Researcher: The target is a bacterial Ig-like domain-containing protein from Clostridiaceae, or possibly one domain of it: MRKMTSVFIVLLLSIAFTGCKNESYVSDLEINNVHGVSISEVTLLEDKLNFNLVNESDQRIYFGADIRLERKRFGKWYKVDKANRAEFPAPLYDLSPESKEEYSWPLDFWENMKNGDYRLIKEIYITEYNELFKREEPGDELYYIVREFELKQ

The starting design is a 66-residue minibinder: VSEELLRKFRIVLEALGKKRGIKDDPGFRAALEAFMREAARLDDEEDAFRLFRNYPAQILAYARAQ

This is the structural model for those sequences.
Amino acid sequence: MRKMTSVFIVLLLSIAFTGCKNESYVSDLEINNVHGVSISEVTLLEDKLNFNLVNESDQRIYFGADIRLERKRFGKWYKVDKANRAEFPAPLYDLSPESKEEYSWPLDFWENMKNGDYRLIKEIYITEYNELFKREEPGDELYYIVREFELKQ
Amino acid sequence: VSEELLRKFRIVLEALGKKRGIKDDPGFRAALEAFMREAARLDDEEDAFRLFRNYPAQILAYARAQ
Repeated sequence: MRKMTSVFIVLLLSIAFTGCKNESYVSDLEINNVHGVSISEVTLLEDKLNFNLVNESDQRIYFGADIRLERKRFGKWYKVDKANRAEFPAPLYDLSPESKEEYSWPLDFWENMKNGDYRLIKEIYITEYNELFKREEPGDELYYIVREFELKQ
Repeated sequence: VSEELLRKFRIVLEALGKKRGIKDDPGFRAALEAFMREAARLDDEEDAFRLFRNYPAQILAYARAQ
């Protein structure tokens, strides 16, 4: 059994507030920029969203496997649920300066993907020198890299 | 890995827990001790750092859910 029970318990408690479903789906993210880090133009090919995470900065970045999706409705951004309960592996990947990471995600990974305006969100960390370890390690500040696109099926 | 590296990992993770206000949370304490056990079984220092990098991301996700 995995030793992540307490994280799950906290997450489950924060989800248990069923009386506010519509408001709980409204995004509360404060988007912050990292100069030189972007998501490329999103294209739809064979029912897959294709895009790159592009690091044109002079810093190494770190990120997990997950990608968030939000849909714009009535001037607000709404979270889009994933279609299954698949858990992502826990490893943290990295991307050196002047590099890119390619993505191709099936649309059916998410629920209720209708035509409309969306944004992709990738959570990243940037490298920082750690005085205790005397080496470069991921920092503890979370950054959100965002790309808006229109879905036309 | 060495006891010295393990002490440094603990120092950083304890400081993160304090910074996020979850130092005394049972879930945080369990995750910290689980990391320490797994890191202690690794011979390669770089493998321990790879494992270490995964735990701060999980802890920060837990803190945001507070």

Where do they meet?

Modeller: On a patch of target strands and loops. The binder's helix 1 lies against the target's Leu132, Phe133 and Asp140. Its helix 3 also reaches Phe133, then runs past Arg135, Glu137 and Pro138 to Pro91 and Leu92. Every structure here, and every gain, loss or tie, is a computational estimate rather than a measurement.

Researcher: The first variant combines p.Ala34Gly and p.Phe49Tyr. The binder's Ala34, in helix 2, has no steady target contact, while Phe49, in helix 3, rests on the target's Phe133, Arg135 and Glu137. True or false: it is predicted to outperform the start.

Modeller: False, it is predicted to underperform badly, and it has no reliable pose. Glycine may loosen helix 2 and tyrosine may fit poorly, but this pair cannot separate those effects.

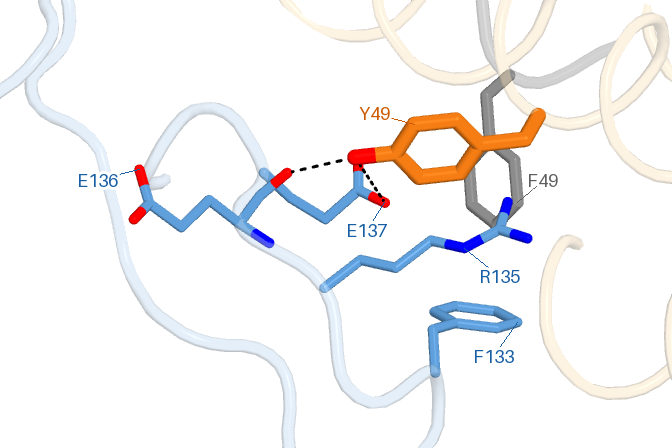
Binder edit p.Phe49Tyr beside target Phe133, Arg135 and Glu137, with the old side chain gray, the new one orange and target residues blue. Here and below, any dashes link polar atoms that lie close in one sampled model; the text goes by what most predictions agree on, which may be fewer bonds.

Researcher: Is p.Phe49Tyr alone, at those same contacts, expected to bind less well than the start?

Modeller: Yes, less well, though the predicted loss is smaller. The pose is again uncertain. Tyrosine adds only a hydroxyl, so the spot may lack room or a hydrogen-bond partner for it.

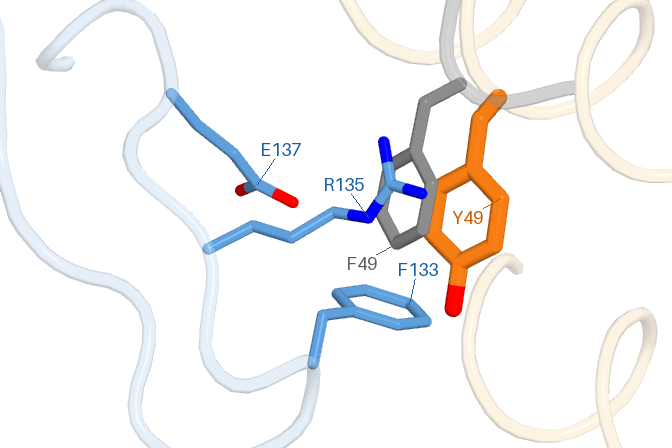
Edit p.Phe49Tyr with target Phe133, Arg135 and Glu137.

Researcher: Next, p.Phe49Leu changes that same ring, and p.Gln66Arg changes the binder's last residue, which has no steady target contact. Should I expect binding to stay intact, or change?

Modeller: Expect a large change for the worse, with no dependable placement. Leucine is hydrophobic but lacks the broad, flat face, which may matter here. The arginine's share is unknown.

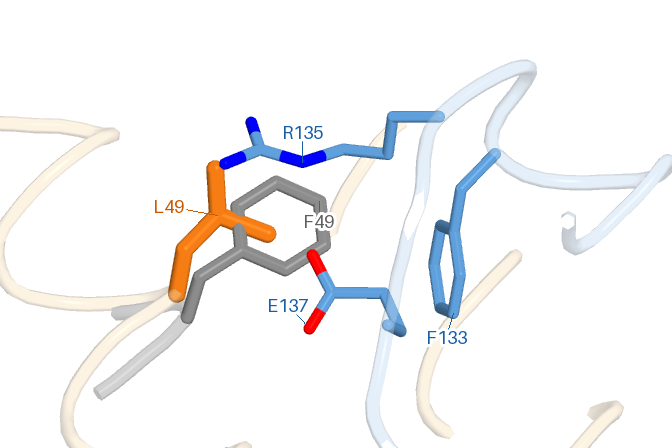
Edit p.Phe49Leu near target Phe133, Arg135 and Glu137.

Researcher: The binder's Ala57, in helix 3, just grazes the target's Tyr125. Would ordering p.Ala57Phe give me a better predicted binder?

Modeller: Yes, a better one by prediction. The pose shifts, and the new ring lies against the target's Leu92, Tyr125 and Pro138. It probably covers nonpolar surface that alanine is too short to reach. This becomes the working design.

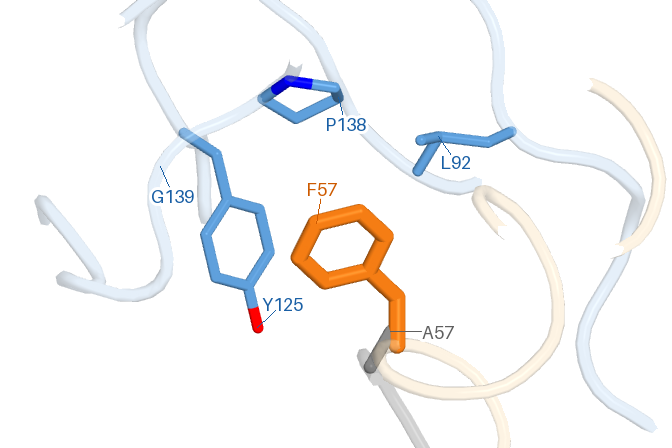
Edit p.Ala57Phe among target Leu92, Tyr125 and Pro138.

Researcher: In helix 1, Leu5 touches the target's Phe133, and Arg20 hydrogen-bonds to the backbone of the target's Asp140. Do p.Leu5Val and p.Arg20Gln together weaken predicted binding?

Modeller: Yes, sharply, and no clear pose emerges. Both replacements are shorter, so either might fall short of its partner. Glutamine also removes a positive charge near an acidic loop.

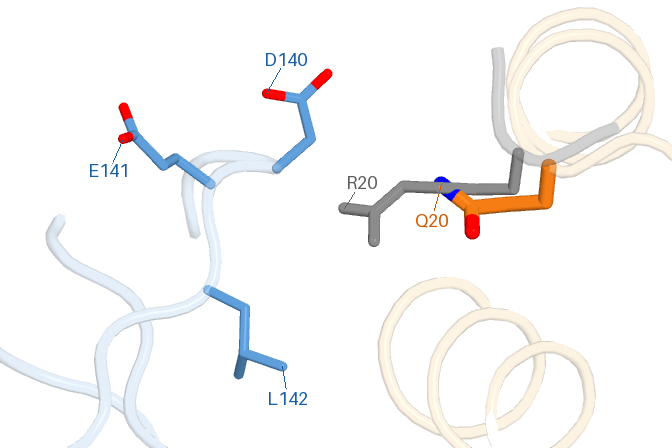
Edit p.Arg20Gln beside target Asp140, Glu141 and Leu142.

Researcher: What is the predicted consequence of p.Phe57Tyr, at the ring that meets the target's Leu92, Tyr125 and Pro138?

Modeller: Essentially none; predicted binding is about the same. Tyrosine keeps those contacts, touches the target's Gly139, and hydrogen-bonds to the backbone of Pro138 and Gly139. Those bonds may only repay the cost of taking the hydroxyl out of water. The working design keeps Phe57.

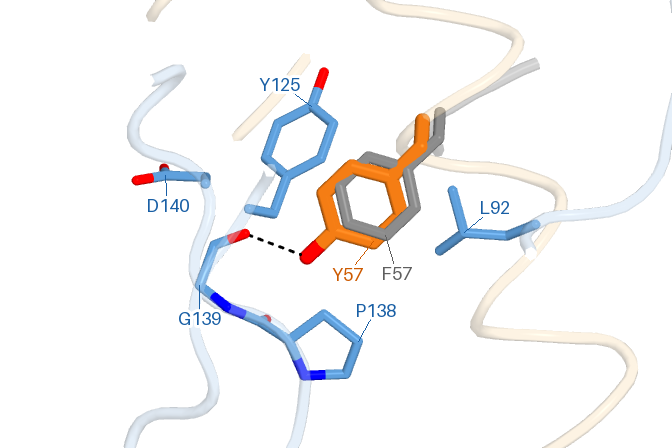
Edit p.Phe57Tyr with target Leu92, Tyr125, Pro138 and Gly139.

Researcher: In helix 3, Glu46 forms a salt bridge with the target's Arg135. Arg64 forms one with the target's Glu123, though near the like charge of its Arg68. True or false: p.Glu46Tyr with p.Arg64Lys is predicted to beat the working design.

Modeller: False, it is predicted to fall far behind, without a trustworthy pose. Tyrosine cannot form a salt bridge, and lysine keeps the charge but has less reach and fewer hydrogen-bond donors than arginine. Either could contribute.

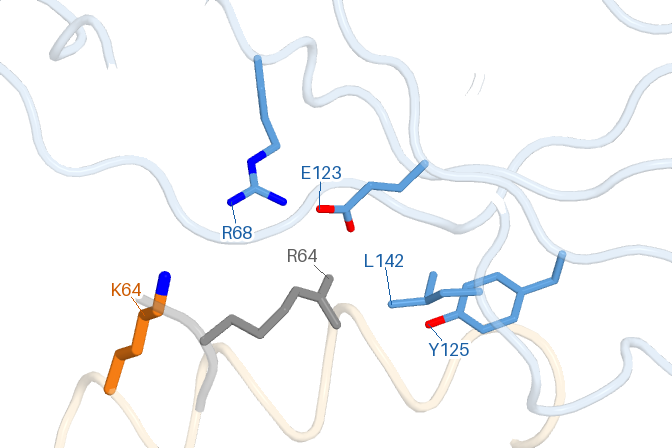
Edit p.Arg64Lys near target Arg68, Glu123 and Tyr125.

Researcher: Take p.Phe57Val with p.Gln58Asp. The binder's Phe57 covers the target's Leu92, Tyr125 and Pro138, and its neighbour Gln58 touches the target's Pro89. Is this variant expected to bind less well?

Modeller: Yes, much less well in the prediction, and its placement is unresolved. Valine probably leaves the ring's space unfilled, and aspartate would bring charge beside a nonpolar proline. Both are also poor helix formers.

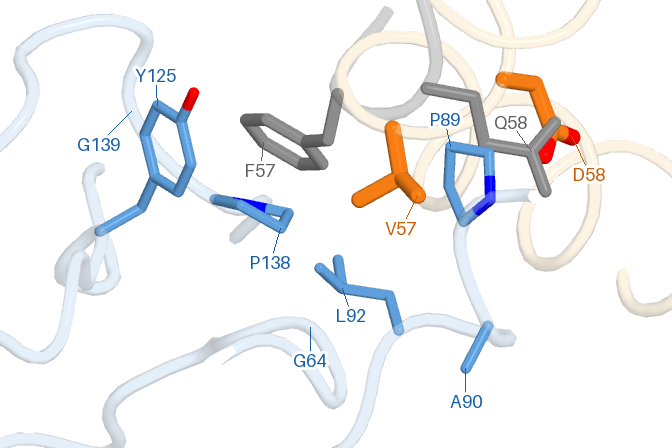
Edits p.Phe57Val and p.Gln58Asp near target Pro89, Leu92, Tyr125 and Pro138.

Researcher: The binder's Val12, in helix 1, leans on the target's Phe133, and Glu46 pairs with the target's Arg135. Should I expect p.Val12Met with p.Glu46Lys to leave binding intact, or change it?

Modeller: Change it, greatly for the worse, the prediction says. No pose is convincing. Lysine would turn an attraction to Arg135 into repulsion, a plausible cause, though methionine's effect is not isolated.

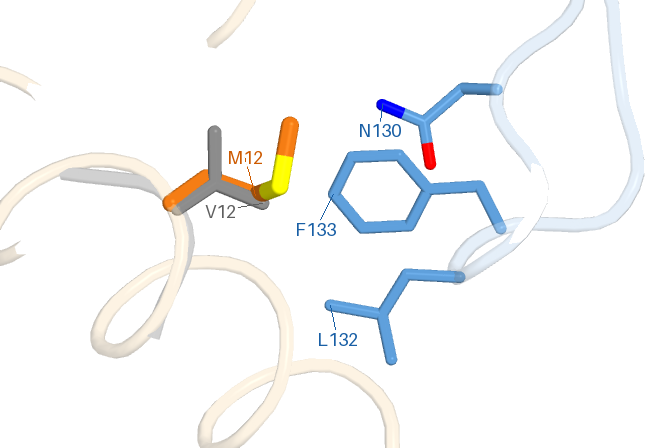
Edit p.Val12Met beside target Asn130, Leu132 and Phe133.

Researcher: Now p.Leu16Arg comes with p.Phe49Tyr. Leu16, in helix 1, only brushes the target's Asp140, and Phe49 sits on the target's Phe133, Arg135 and Glu137. Would ordering this give me a better predicted binder?

Modeller: No, a worse one is predicted, with an uncertain pose. Tyrosine at 49 already costs the starting design on its own, so it may explain this result too. That leaves arginine at 16 hard to judge.

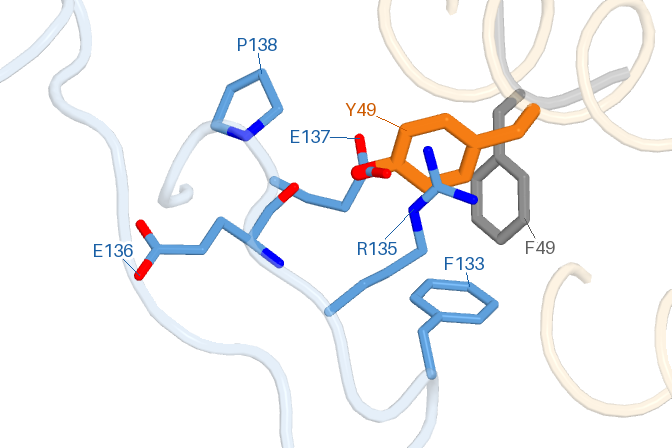
Edit p.Phe49Tyr near target Phe133, Arg135, Glu137 and Pro138.

Researcher: Phe9, in helix 1, contacts the target's Phe133. Arg53, in helix 3, bridges to the target's Glu137 and touches its Pro138, close to the like-charged Arg135. Do p.Phe9Met and p.Arg53Glu weaken predicted binding?

Modeller: Yes, heavily, and the binder has no settled position. Glutamate might suit Arg135, but it would repel Glu137, while methionine gives up ring-to-ring contact. I cannot apportion the loss.

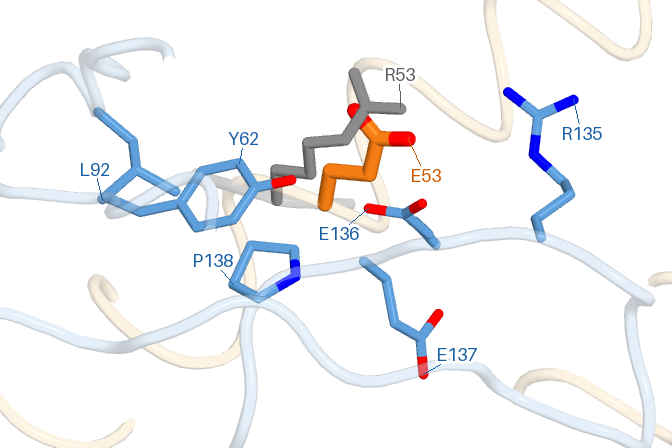
Edit p.Arg53Glu near target Arg135, Glu137 and Pro138.

Researcher: The binder's Lys8, in helix 1, lies along the target's Leu132 and Phe133. What consequence is predicted for p.Lys8Leu?

Modeller: Predicted binding becomes much weaker, with no reliable pose. The old contacts do not explain this, since leucine ought to suit nonpolar partners. Perhaps lysine's long, flexible chain covers them while its charged tip stays in water, which a branched leucine cannot imitate.

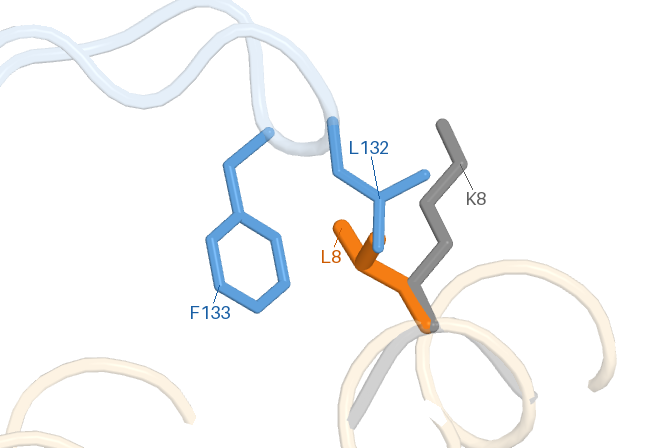
Edit p.Lys8Leu beside target Leu132 and Phe133.

Researcher: Consider p.Phe9Leu with p.Glu46Ile, at the binder's ring against target Phe133 and its salt bridge to target Arg135. True or false: this variant is predicted to outperform the working design.

Modeller: False, it is predicted to do far worse, and its pose is doubtful. Tyrosine, lysine and isoleucine at 46 all remove the acid, which suggests the bridge matters. Each comes with another edit, however, here the loss of an aromatic ring.

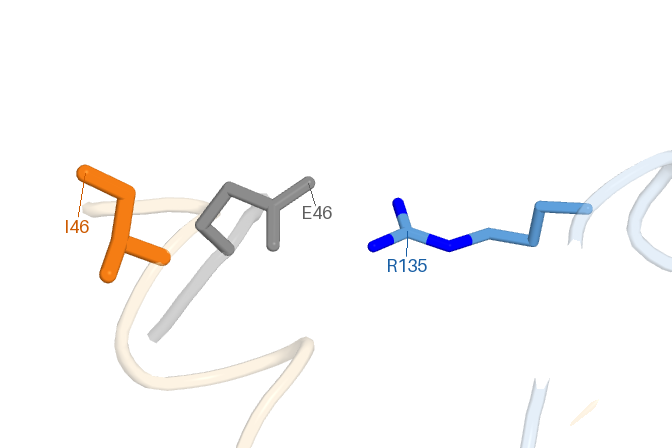
Edit p.Glu46Ile facing target Arg135.

Researcher: Asn54, in helix 3, touches the target's Pro91 and hydrogen-bonds to its Leu92 backbone, while Leu5 meets the target's Phe133. Is p.Leu5Val with p.Asn54Thr expected to bind less well?

Modeller: Yes, far less well by prediction, with no firm placement. Both variants carrying Val5 fare badly, so shortening Leu5 is suspect. Threonine could also miss the backbone bond.

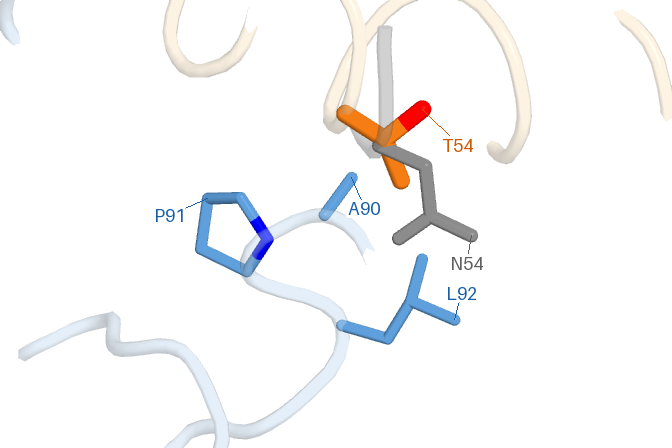
Edit p.Asn54Thr beside target Ala90, Pro91 and Leu92.

Researcher: What about p.Phe49Lys with p.Arg53Tyr? The binder's Phe49 spans target Phe133, Arg135 and Glu137, and Arg53 pairs with Glu137 and touches Pro138. Should I expect intact binding, or a change?

Modeller: Expect a steep change for the worse, and no credible pose. Lysine would replace a ring with a positive charge near Arg135, and tyrosine cannot keep the salt bridge to Glu137. Either might be enough.

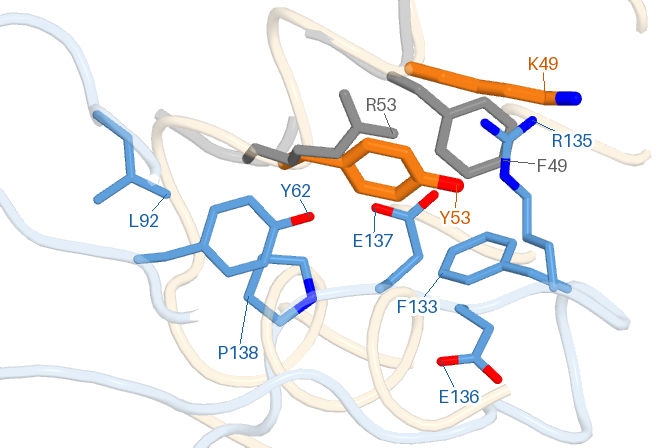
Edits p.Phe49Lys and p.Arg53Tyr near target Phe133, Arg135, Glu137 and Pro138.

Researcher: Would ordering p.Phe49Ile alone, against that same target trio of Phe133, Arg135 and Glu137, give me a better predicted binder?

Modeller: No, a far worse one is predicted, again without a dependable pose. With no second edit involved, hydrophobicity alone looks insufficient. Taken with tyrosine, leucine and lysine, this suggests a spot shaped for an unsubstituted aromatic ring.

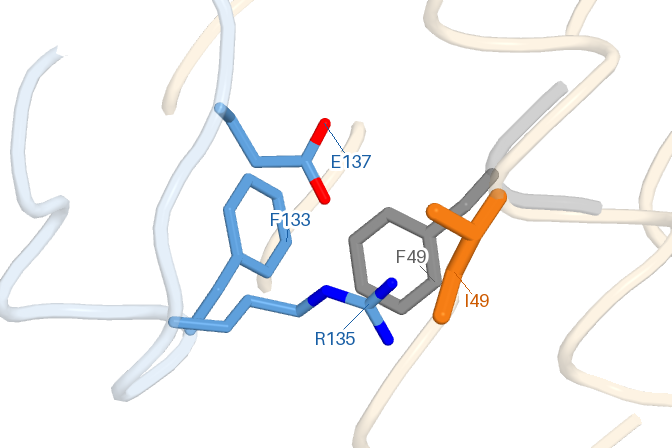
Edit p.Phe49Ile with target Phe133, Arg135 and Glu137.

Researcher: The binder's Val12 touches target Phe133, and Asn54 meets target Pro91 and the Leu92 backbone. Do p.Val12Glu and p.Asn54Gln together weaken predicted binding?

Modeller: No, they strengthen it in the prediction. Glu12 still rests on Phe133 and adds a hydrogen bond to the target's Asn130. Gln54 keeps the old contacts and also presses against Leu92. Extra reach may help at either position, so neither gets sole credit. Both enter the working design.

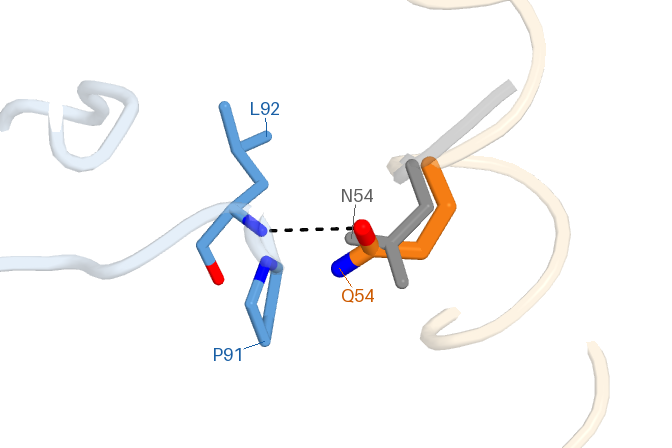
Edit p.Asn54Gln beside target Pro91 and Leu92.

Researcher: Pro56 and Ala61, both in the binder's helix 3, have no steady target contact. What is the predicted consequence of p.Pro56Lys with p.Ala61Arg?

Modeller: Predicted binding becomes much stronger. Lys56 hydrogen-bonds to the target's Pro138 backbone and lies against its Asp140. Arg61 forms a salt bridge with the target's Glu87 and touches its Ala90. Meanwhile, the binder's Gln54 loses its contacts with Pro91 and Leu92. Long, positive side chains probably suit this acidic surface, and removing proline may regularise the helix, but the contributions are inseparable. The working design takes both.

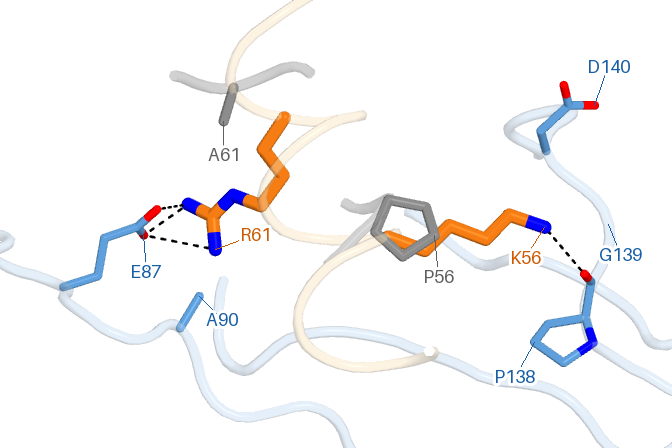
Edits p.Pro56Lys and p.Ala61Arg with target Glu87, Ala90, Pro138 and Asp140.

Researcher: The binder's Phe9 sits against target Phe133, and Leu16 now rests on target Asp140. True or false: p.Phe9Trp with p.Leu16Asn is predicted to outperform the working design.

Modeller: False, it is predicted to underperform by a wide margin. Trp9 still meets Phe133, but Asn16 hardly reaches Asp140. The binder's Ile11, Phe49 and Phe52 lose contact with target Leu132, Glu137 and Phe133 respectively, and its Glu12 comes near the like-charged Glu137. The binder's Glu45 gains a salt bridge to target Arg135, and Arg20 settles against Asp140, apparently without compensating. The larger ring may pry the packing apart, or losing leucine may loosen it.

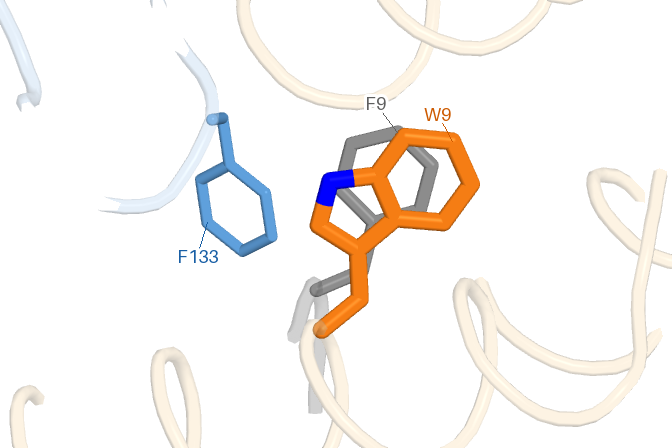
Edit p.Phe9Trp against target Phe133.

Researcher: Which design comes out best overall?

Modeller: The one carrying p.Val12Glu, p.Asn54Gln, p.Pro56Lys, p.Ala57Phe and p.Ala61Arg. It is predicted to bind far better than the start, with a confidently modelled interface.

Its sequence is: VSEELLRKFRIELEALGKKRGIKDDPGFRAALEAFMREAARLDDEEDAFRLFRQYKFQILRYARAQ

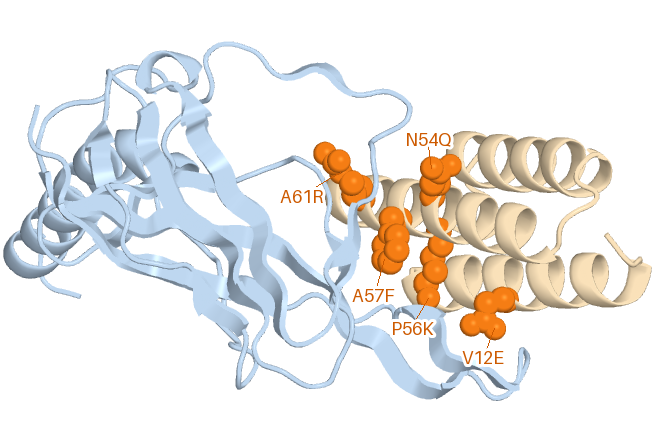
The final complex, with the target pale blue, the binder pale orange and side chains that differ from the start as orange spheres.

Researcher: So what does this target want from a binder?

Modeller: The predictions favor close packing around the target's Phe133, supplied by binder Leu5, Lys8, Phe9, Phe49 and Phe52, with Glu12 also bonding to target Asn130. Single edits give the clearest support for phenylalanine at 49, lysine over leucine at 8, and an aromatic ring at 57 against target Leu92 and Tyr125, where phenylalanine and tyrosine tie.

Around that packing, they favor matched charges: binder Glu46 with target Arg135, Arg53 with Glu137, Arg61 with Glu87, Arg64 with Glu123, and Lys19, Arg20 and Lys56 near Asp140. That evidence comes from paired edits or contacts alone, so it is less specific.

They argue against replacing Phe49, even with tyrosine, and more tentatively against shortening Leu5, resizing Phe9, or removing or reversing the charges at 46 and 53. The largest predicted gain comes where long, basic side chains replace helix 3 residues that have no steady hold on the target.